The target is a MoaF-related domain-containing protein from Streptomyces.

Target sequence: MDTIGQTWAVDFGVDTPLGAGPFVATIRFDSTSKAVIVVTKGPGTLQGLTQNITYTSTRLRPCQYAITWHEPKTGAYVTQVEDFTARRVYDNILYGTKFFHMTGKLSRVR

Starting nanobody, numbered sequentially along the chain: QVQLVESGGGLVQVGGSLRLSCVVSGSPFFFATVGWYRQAPGKRREMVADIPWNKGPKYAGSVKGRFTISRDNAKKTSYLQMNNVKPEDTGVYYCRLDDDYDYWGQGTQVTVSS

A model of the two together, with the target as the first chain:
């Protein structure tokens, strides 16, 4: 599955380890290693946060990927499993000694 | 090396205003709680205000309505706006960054004169 040139949304729901309320982010895949992350709904100063990231991707099987990146603005390291068949995301976020795990629903943005 | 550098302290008249700044380096800052504490001679260091990354600010009762804490994540900076200052506000003001570890600045002196 080729995601280059596509934008996908991840809806993490309203109750995550990062706080209460809606948390939705988008990923625009600009190349095999470059993407833009936007938090379109999020707690506190995450709301509206836009980051240019360099990511690595490992295909696990057809339409399922493990991707990893460093967030220049938050300092977090993220490993994310994307299942485009099941439309699920499994997010693992490391920030210093803190570790957050959350899951979301994946959908294509027009 | 995480460093917190306070500035903006000095002499201020009763009823006056002063703005303190705390610039943080060596930390991502983003998911931390940043706060301001103060210590008068012979007294314990006390919380003045803090602002978590994902919640609104909290204030000590003695400064509520007079002081405002804010943060600018892009500049890794916290501000404490001190309005309508009182003699009781005299002391050394310390910036605190509560992240994976507790970090403190060296402090900036505020002296309220009549």
């Amino acid at each position: 599955m080729d995601t280059i040139g596509q934008t996908w949304a991840v809806d993490f729901g309203v109750d995550t380890p990062l706080g209460a309320g809606p948390f939705v982010a988008t990923i625009r895949f600009d190349s095999t290693s470059k993407a833009v992350i936007v938090v379109t709904k999020g707690p506190g100063t995450l709301q509206g946060l836009t980051q240019n990231i360099t990511y690595t991707s490992t295909r696990l099987r057809p339409c399922q990927y493990a991707i990893t990146w460093h967030e220049p603005k938050t300092g977090a390291y993220v490993t994310q499993v994307e299942d485009f068949t099941a439309r699920r995301v499994y997010d693992n976020i490391l920030y210093g000694t803190k570790f957050f795990h959350m899951t979301g629903k994946l959908s294509r943005v027009r | 090396q995480v460093q917190l550098v306070e500035s903006g302290g000095g002499l201020v008249q009763v009823g006056g205003s002063l703005r303190l700044s705390c610039v943080v380096s060596g930390s991502p800052f983003f998911f931390a709680t940043v706060g301001w504490y103060r210590q008068a001679p012979g007294k314990r260091r006390e919380m003045v205000a803090d602002i978590p990354w994902n919640k609104g600010p909290k204030y000590a009762g003695s400064v509520k309505g007079r002081f405002t804490i804010s943060r600018d994540n892009a500049k890794k900076t916290s501000y404490l706006q001190m309005n309508n200052v009182k003699p009781e506000d005299t002391g050394v003001y310390y910036c605190r960054l509560d992240d994976d570890y507790d970090y403190w600045g060296q402090g900036t002196q505020v002296t309220v004169s009549s």

Nothing here rests on a binding measurement, and every structure and outcome is a prediction.

What happens when the binder's CDR1 receives F30H and F31V together? The variant is predicted to bind far worse than the starting design, our first reference. In the reference, F30 rests against target T45, L46, L49 and T74, while F31 lies against T74 and Y95 and hydrogen-bonds to Y95 through the backbone. The variant cannot be placed reliably on the target. Lost hydrophobic surface is a plausible cause, though neither replacement can be blamed individually.

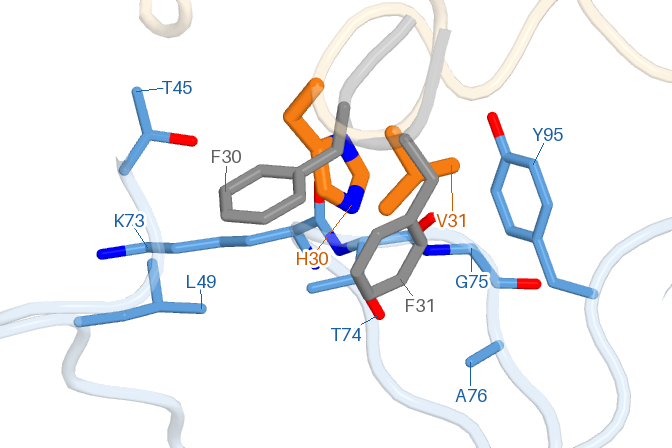
F30H and F31V laid onto the earlier design's pose near target T45, L49, T74 and Y95, with old side chains gray, new ones orange and target residues blue. Each close-up shows one of several predicted models, with close polar atoms joined by dashes; a bond that most other predictions lack is treated as absent in the text.

How does D99E, in the binder's CDR3, fare? It is predicted to be neutral, and the reference stays. Aspartate and glutamate both touch target Y95 and hydrogen-bond to it, so the site appears to accommodate a carboxylate at either length.

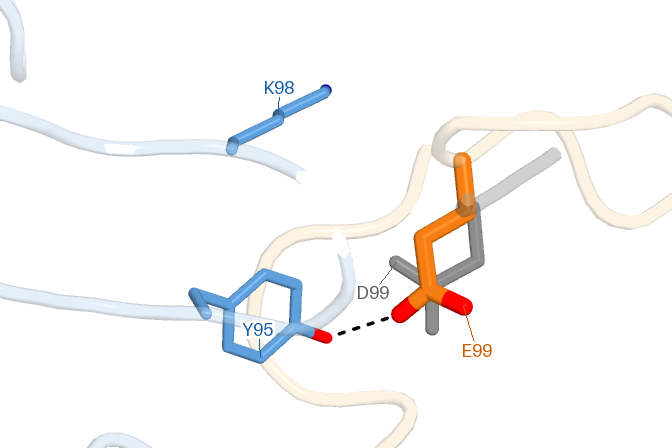
D99E with target Y95 and K98.

What about F30Y alone? This variant is a poorer predicted binder and is set aside. Its position on the target is uncertain, so there are no dependable new contacts to inspect. Since the original ring lies against target L46 and L49, one inference is that the added hydroxyl is too polar or too bulky for that spot.

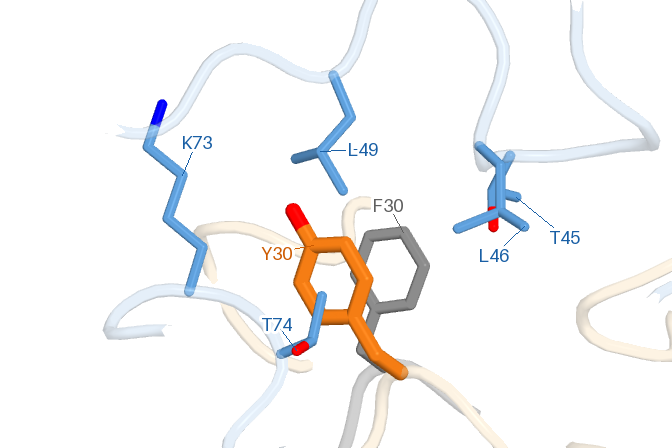
F30Y with target T45, L46, L49, K73 and T74.

Suppose the binder takes P28D in CDR1, W53F in CDR2 and D100S in CDR3: what follows? The combination is predicted to bind better and becomes the reference. D28 keeps the proline's contacts with target G75 and Y95 and adds T74. F53 gives up the tryptophan's contacts with L18 and P43, but stays against L46, keeps the backbone-to-backbone hydrogen bond with T45 and adds further backbone hydrogen bonding there. S100 only grazes G96 and T97, where the aspartate leaned on T97.

Nearby, binder N54 now touches target L18, and the backbone hydrogen bond at binder F31 moves from target Y95 to K98. The smaller ring may let CDR2 settle more closely, but the gain belongs to the set as a whole.

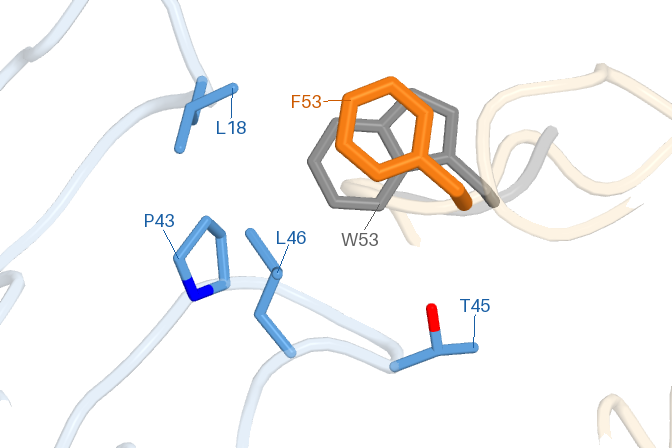
W53F with target L18, P43, T45 and L46.

Where do F30W, F53L and D99S lead? Together they are predicted to be strongly deleterious, and none is kept. They alter the binder's ring against target L46 and L49, its ring beside T45 and L46, and its carboxylate at Y95. No trustworthy binding arrangement emerges, so we cannot say which change matters most.

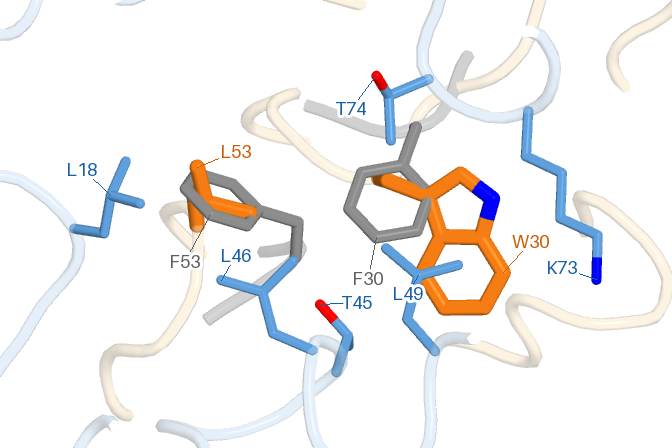
F30W and F53L with target L18, T45, L46, L49 and T74.

What do you expect from F31I with K55Q, in the binder's CDR1 and CDR2? The pair is far inferior by the score, leaving the reference in place. F31 lies against target T74 and Y95, whereas K55 merely brushes G44, and the variant's placement is unreliable. Suspicion falls on exchanging a flat ring for a branched chain, although this pairing cannot establish that.

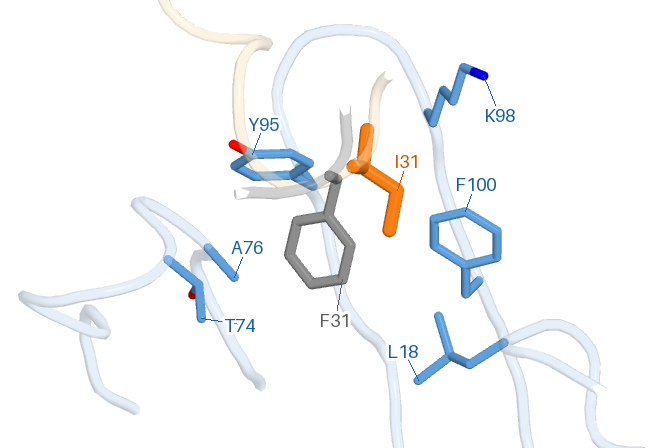
F31I with target L18, T74, A76, Y95, K98 and F100.

How does the binder respond to F29M in CDR1? The replacement is predicted to be harmful and is dropped. Phenylalanine and methionine both make only glancing contact with target Y95, and binder F31 even gains a contact with L18. The contacts do not explain the loss; perhaps F29 helps support the shape of its own loop.

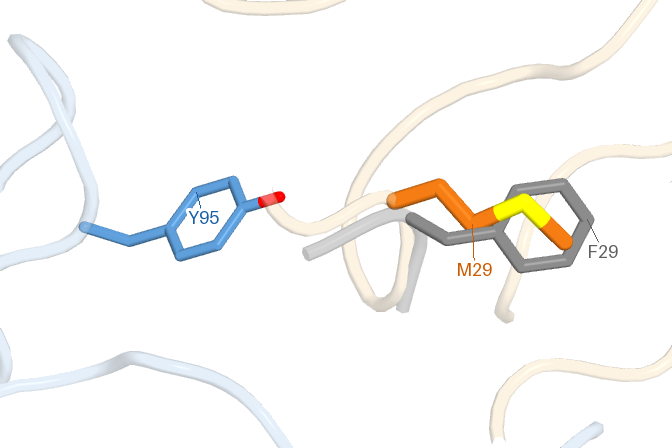
F29M with target Y95.

What does D28Y do in the same loop? It gives a better predicted binder, which becomes the reference. The aspartate touches target T74, G75 and Y95, while the tyrosine settles against just T74 and G75. The improvement therefore does not come from new partners. A broad ring may cover the backbone exposed at a glycine better than a small, charged group that is costly to remove from water.

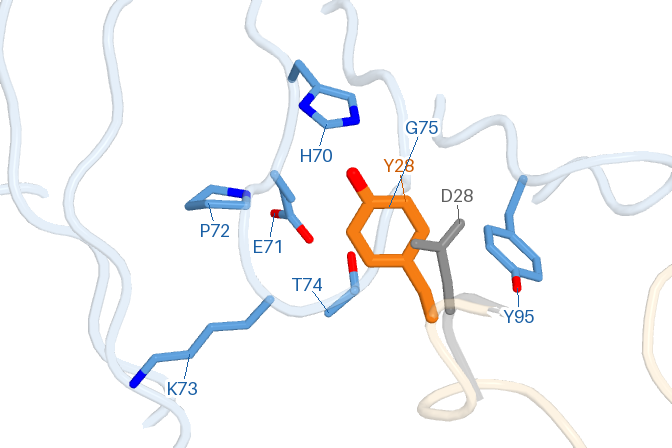
D28Y with target H70 through G75 and Y95.

What if the binder now carries Y28N, F31L and S100H? It is predicted to bind much worse, so the reference holds. The variant removes the rings that meet target T74, G75 and Y95, and puts histidine where serine skims G96 and T97. No convincing complex is obtained. Losing aromatic cover around T74 is a reasonable explanation, but the effects cannot be separated.

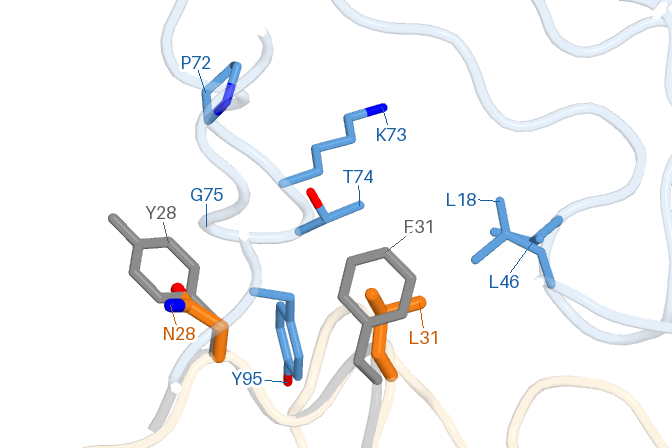
Y28N and F31L with target L18, L46, T74, G75 and Y95.

How do Y28P, D98K and D99S work out in the binder's CDR1 and CDR3? They are predicted to be very harmful and are not carried forward. P28 leaves target T74 and G75 for Y95, which it touches and hydrogen-bonds through the backbone. Binder D98 lightly touches target K98, but its lysine replacement has no lasting contact, possibly because like charges repel. S99 loses the aspartate's hold on Y95 and only brushes target K98.

Elsewhere, binder F29 and S100 gain hydrogen bonds to target Y95 and T97 respectively, while framework residue N73 loses its bond to target T45. New hydrogen bonds evidently need not make up for the contacts surrendered.

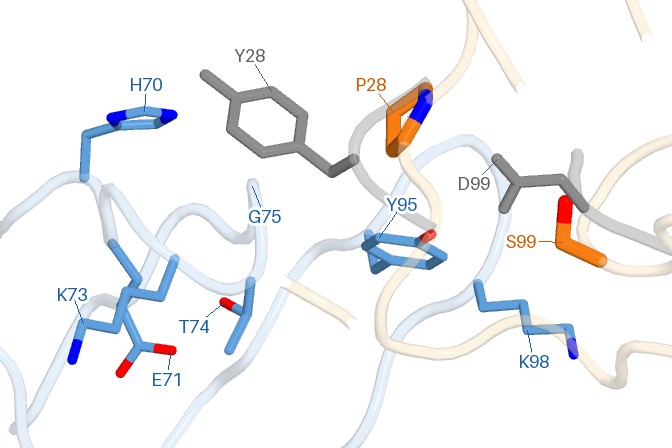
Y28P and D99S with target T74, G75, Y95 and K98.

What is the effect of F53M in the binder's CDR2? The result is a far poorer predicted binder, and phenylalanine stays. Yet methionine retains the backbone hydrogen bonding with target T45 and the contact with L46, and binder F31 adds A76. These contacts leave the drop unexplained. A rigid ring may fill the space or steady the loop in a way that a flexible chain cannot.

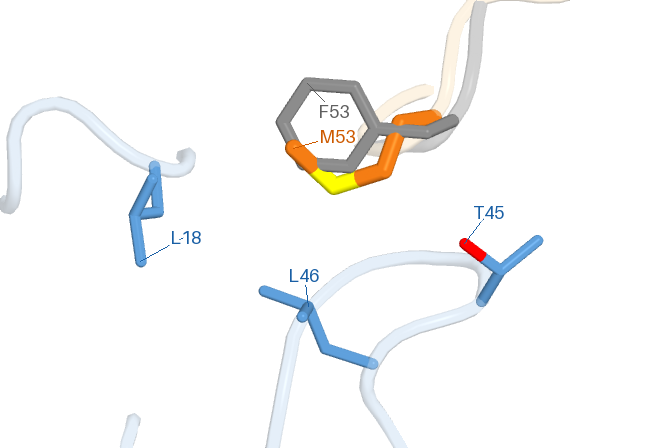
F53M with target L18, T45 and L46.

And what of F31N, made alone in the binder's CDR1? It is predicted to be severely deleterious and is discarded. A small polar amide replaces the ring against target T74 and Y95, and the binder can no longer be positioned with confidence. This isolates the importance of F31. The earlier variants with valine, isoleucine and leucine fit a need for the ring, though each carries other replacements.

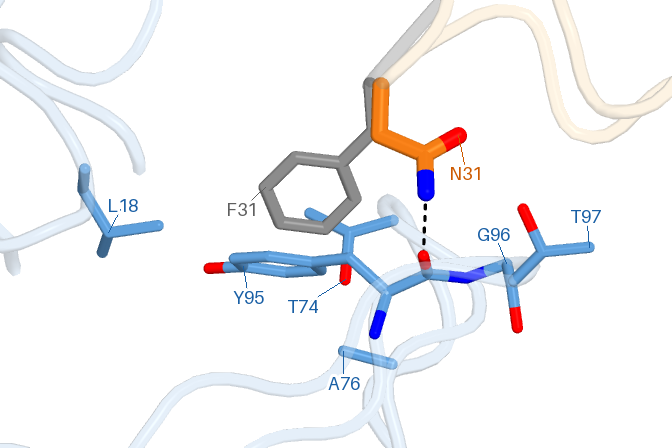
F31N with target L18, T74, A76 and Y95 through T97.

How does F53N compare with the reference? It is predicted to bind far worse and is not adopted. Asparagine could in principle make the same backbone hydrogen bonds with target T45, but it offers little nonpolar surface to L46, and the modelled placement is doubtful. Taken with methionine, this suggests that both hydrophobicity and ring shape matter at binder position 53.

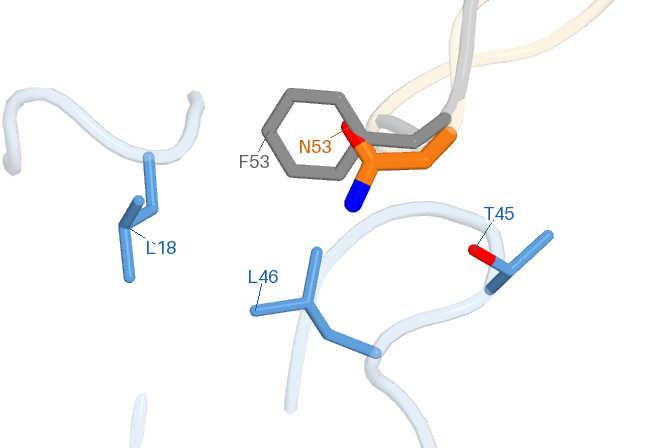
F53N with target L18, T45 and L46.

What comes of S27R, Y28R and F31Y, all in the binder's CDR1? By the score the variant is greatly inferior, and the reference is unchanged. R27 only grazes target T74, Y77 and Y95, where serine grazed Y95. R28 abandons T74 and G75 for faint contact with Y95, G96 and T97. Y31 keeps T74 and Y95, reaches L18 and F100, and makes a backbone hydrogen bond to K98.

Binder F29 and S100 gain hydrogen bonds to target Y95 and T97, but binder F30 loses T45 and D99 loses its bond to Y95. The arginines may displace the loop, so tyrosine at 31 cannot be judged separately.

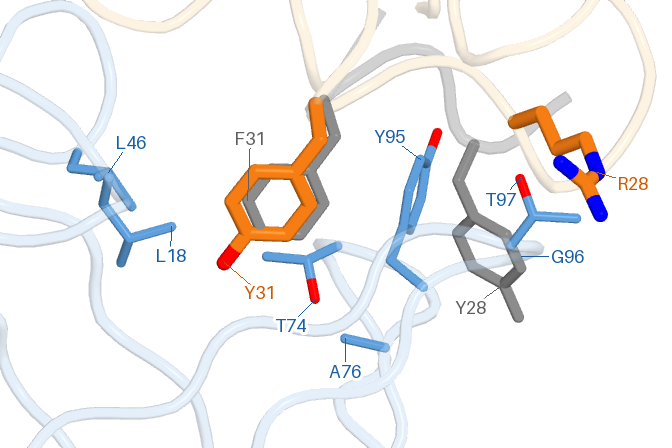
F31Y and Y28R with target L18, L46, T74, A76 and Y95 through T97.

What do D99E and S100N do together in the binder's CDR3? They are predicted to be beneficial, and this variant becomes the reference. E99 preserves the contact and hydrogen bond with target Y95 and adds a backbone hydrogen bond to K98. Where serine hardly reached, N100 sits against G96 and hydrogen-bonds to T97, including its backbone. Binder F31 also gains target A76 and K98.

An amide can both donate and accept hydrogen bonds, which suits this polar turn. D99E alone was neutral in an earlier background, pointing toward N100, but the two may cooperate.

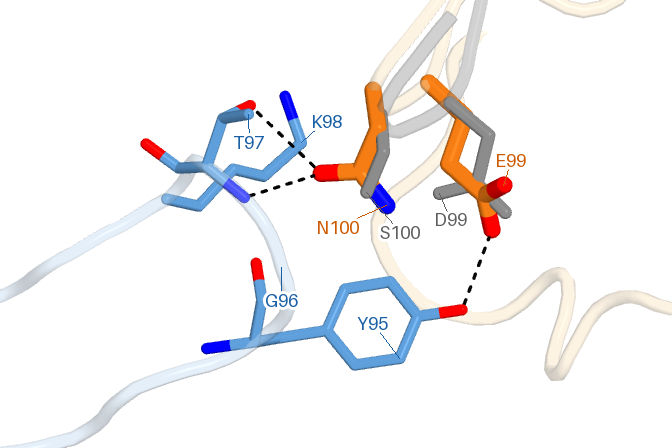
S100N and D99E with target Y95, G96, T97 and K98.

How does A32S fare in the binder's CDR1? It is predicted to be helpful and is kept. Neither alanine nor serine makes sustained contact with the target, and the only contact change is that binder F31 lets go of target A76. The interface offers no clear explanation, though an indirect effect on the loop is possible.

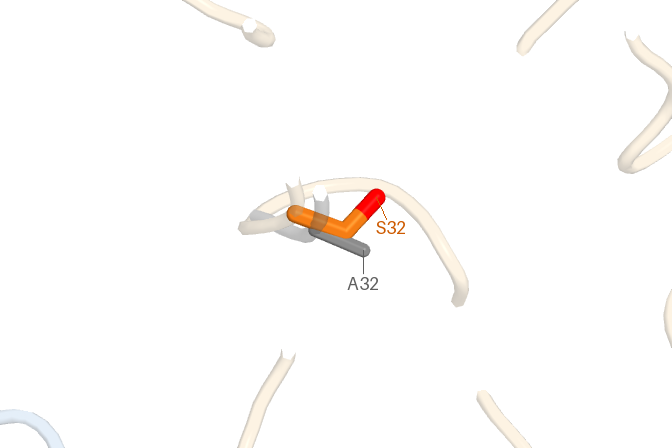
A32S, with no target residue close enough to be drawn.

That variant is the best overall. It differs from the start by P28Y, A32S, W53F, D99E and D100N, and is a far better predicted binder with a confidently modelled interface.

Final sequence: QVQLVESGGGLVQVGGSLRLSCVVSGSYFFFSTVGWYRQAPGKRREMVADIPFNKGPKYAGSVKGRFTISRDNAKKTSYLQMNNVKPEDTGVYYCRLDENYDYWGQGTQVTVSS

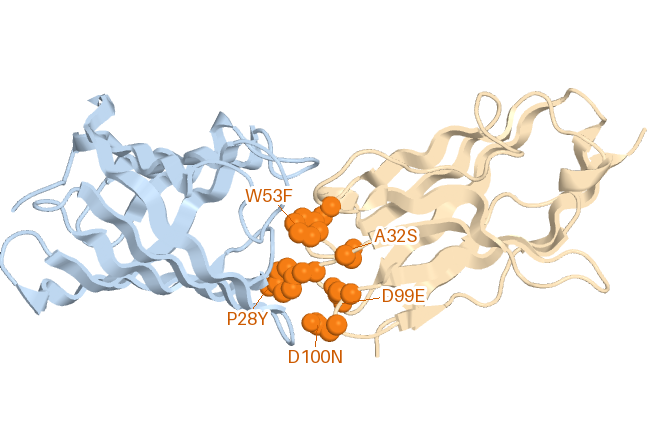
The whole final complex, with the target pale blue, the binder pale orange and side chains that differ from the start as orange spheres.

What, then, does this target want from a binder? The predictions favor aromatic rings over its nonpolar surface. Tyrosine at binder position 28 covers target T74 and G75, and in the final model also meets Y95. Phenylalanine at 30 lies against L46, L49 and T74, and phenylalanine at 31 against T74, Y95, K98 and F100. Phenylalanine at 53 contacts L18 and L46 while its backbone pairs with T45.

Around these rings, the predictions favor well-placed polar groups. Binder N54 hydrogen-bonds to the backbone of target L18, and framework N73 bonds to target T45, which binder R71 also touches. An acidic residue at 99 engages Y95, and asparagine at 100 suits G96 and T97. Phenylalanine at 29 and serine at 32 are preferred despite little or no direct contact.

The clearest things to avoid, each predicted to be harmful alone, are tyrosine at 30, asparagine at 31, methionine or asparagine at 53, and methionine at 29. Aliphatic side chains at 31, added positive charges at 27, 28 or 98, and serine at 99 appear only in unfavorable combinations, so the case against each is less certain.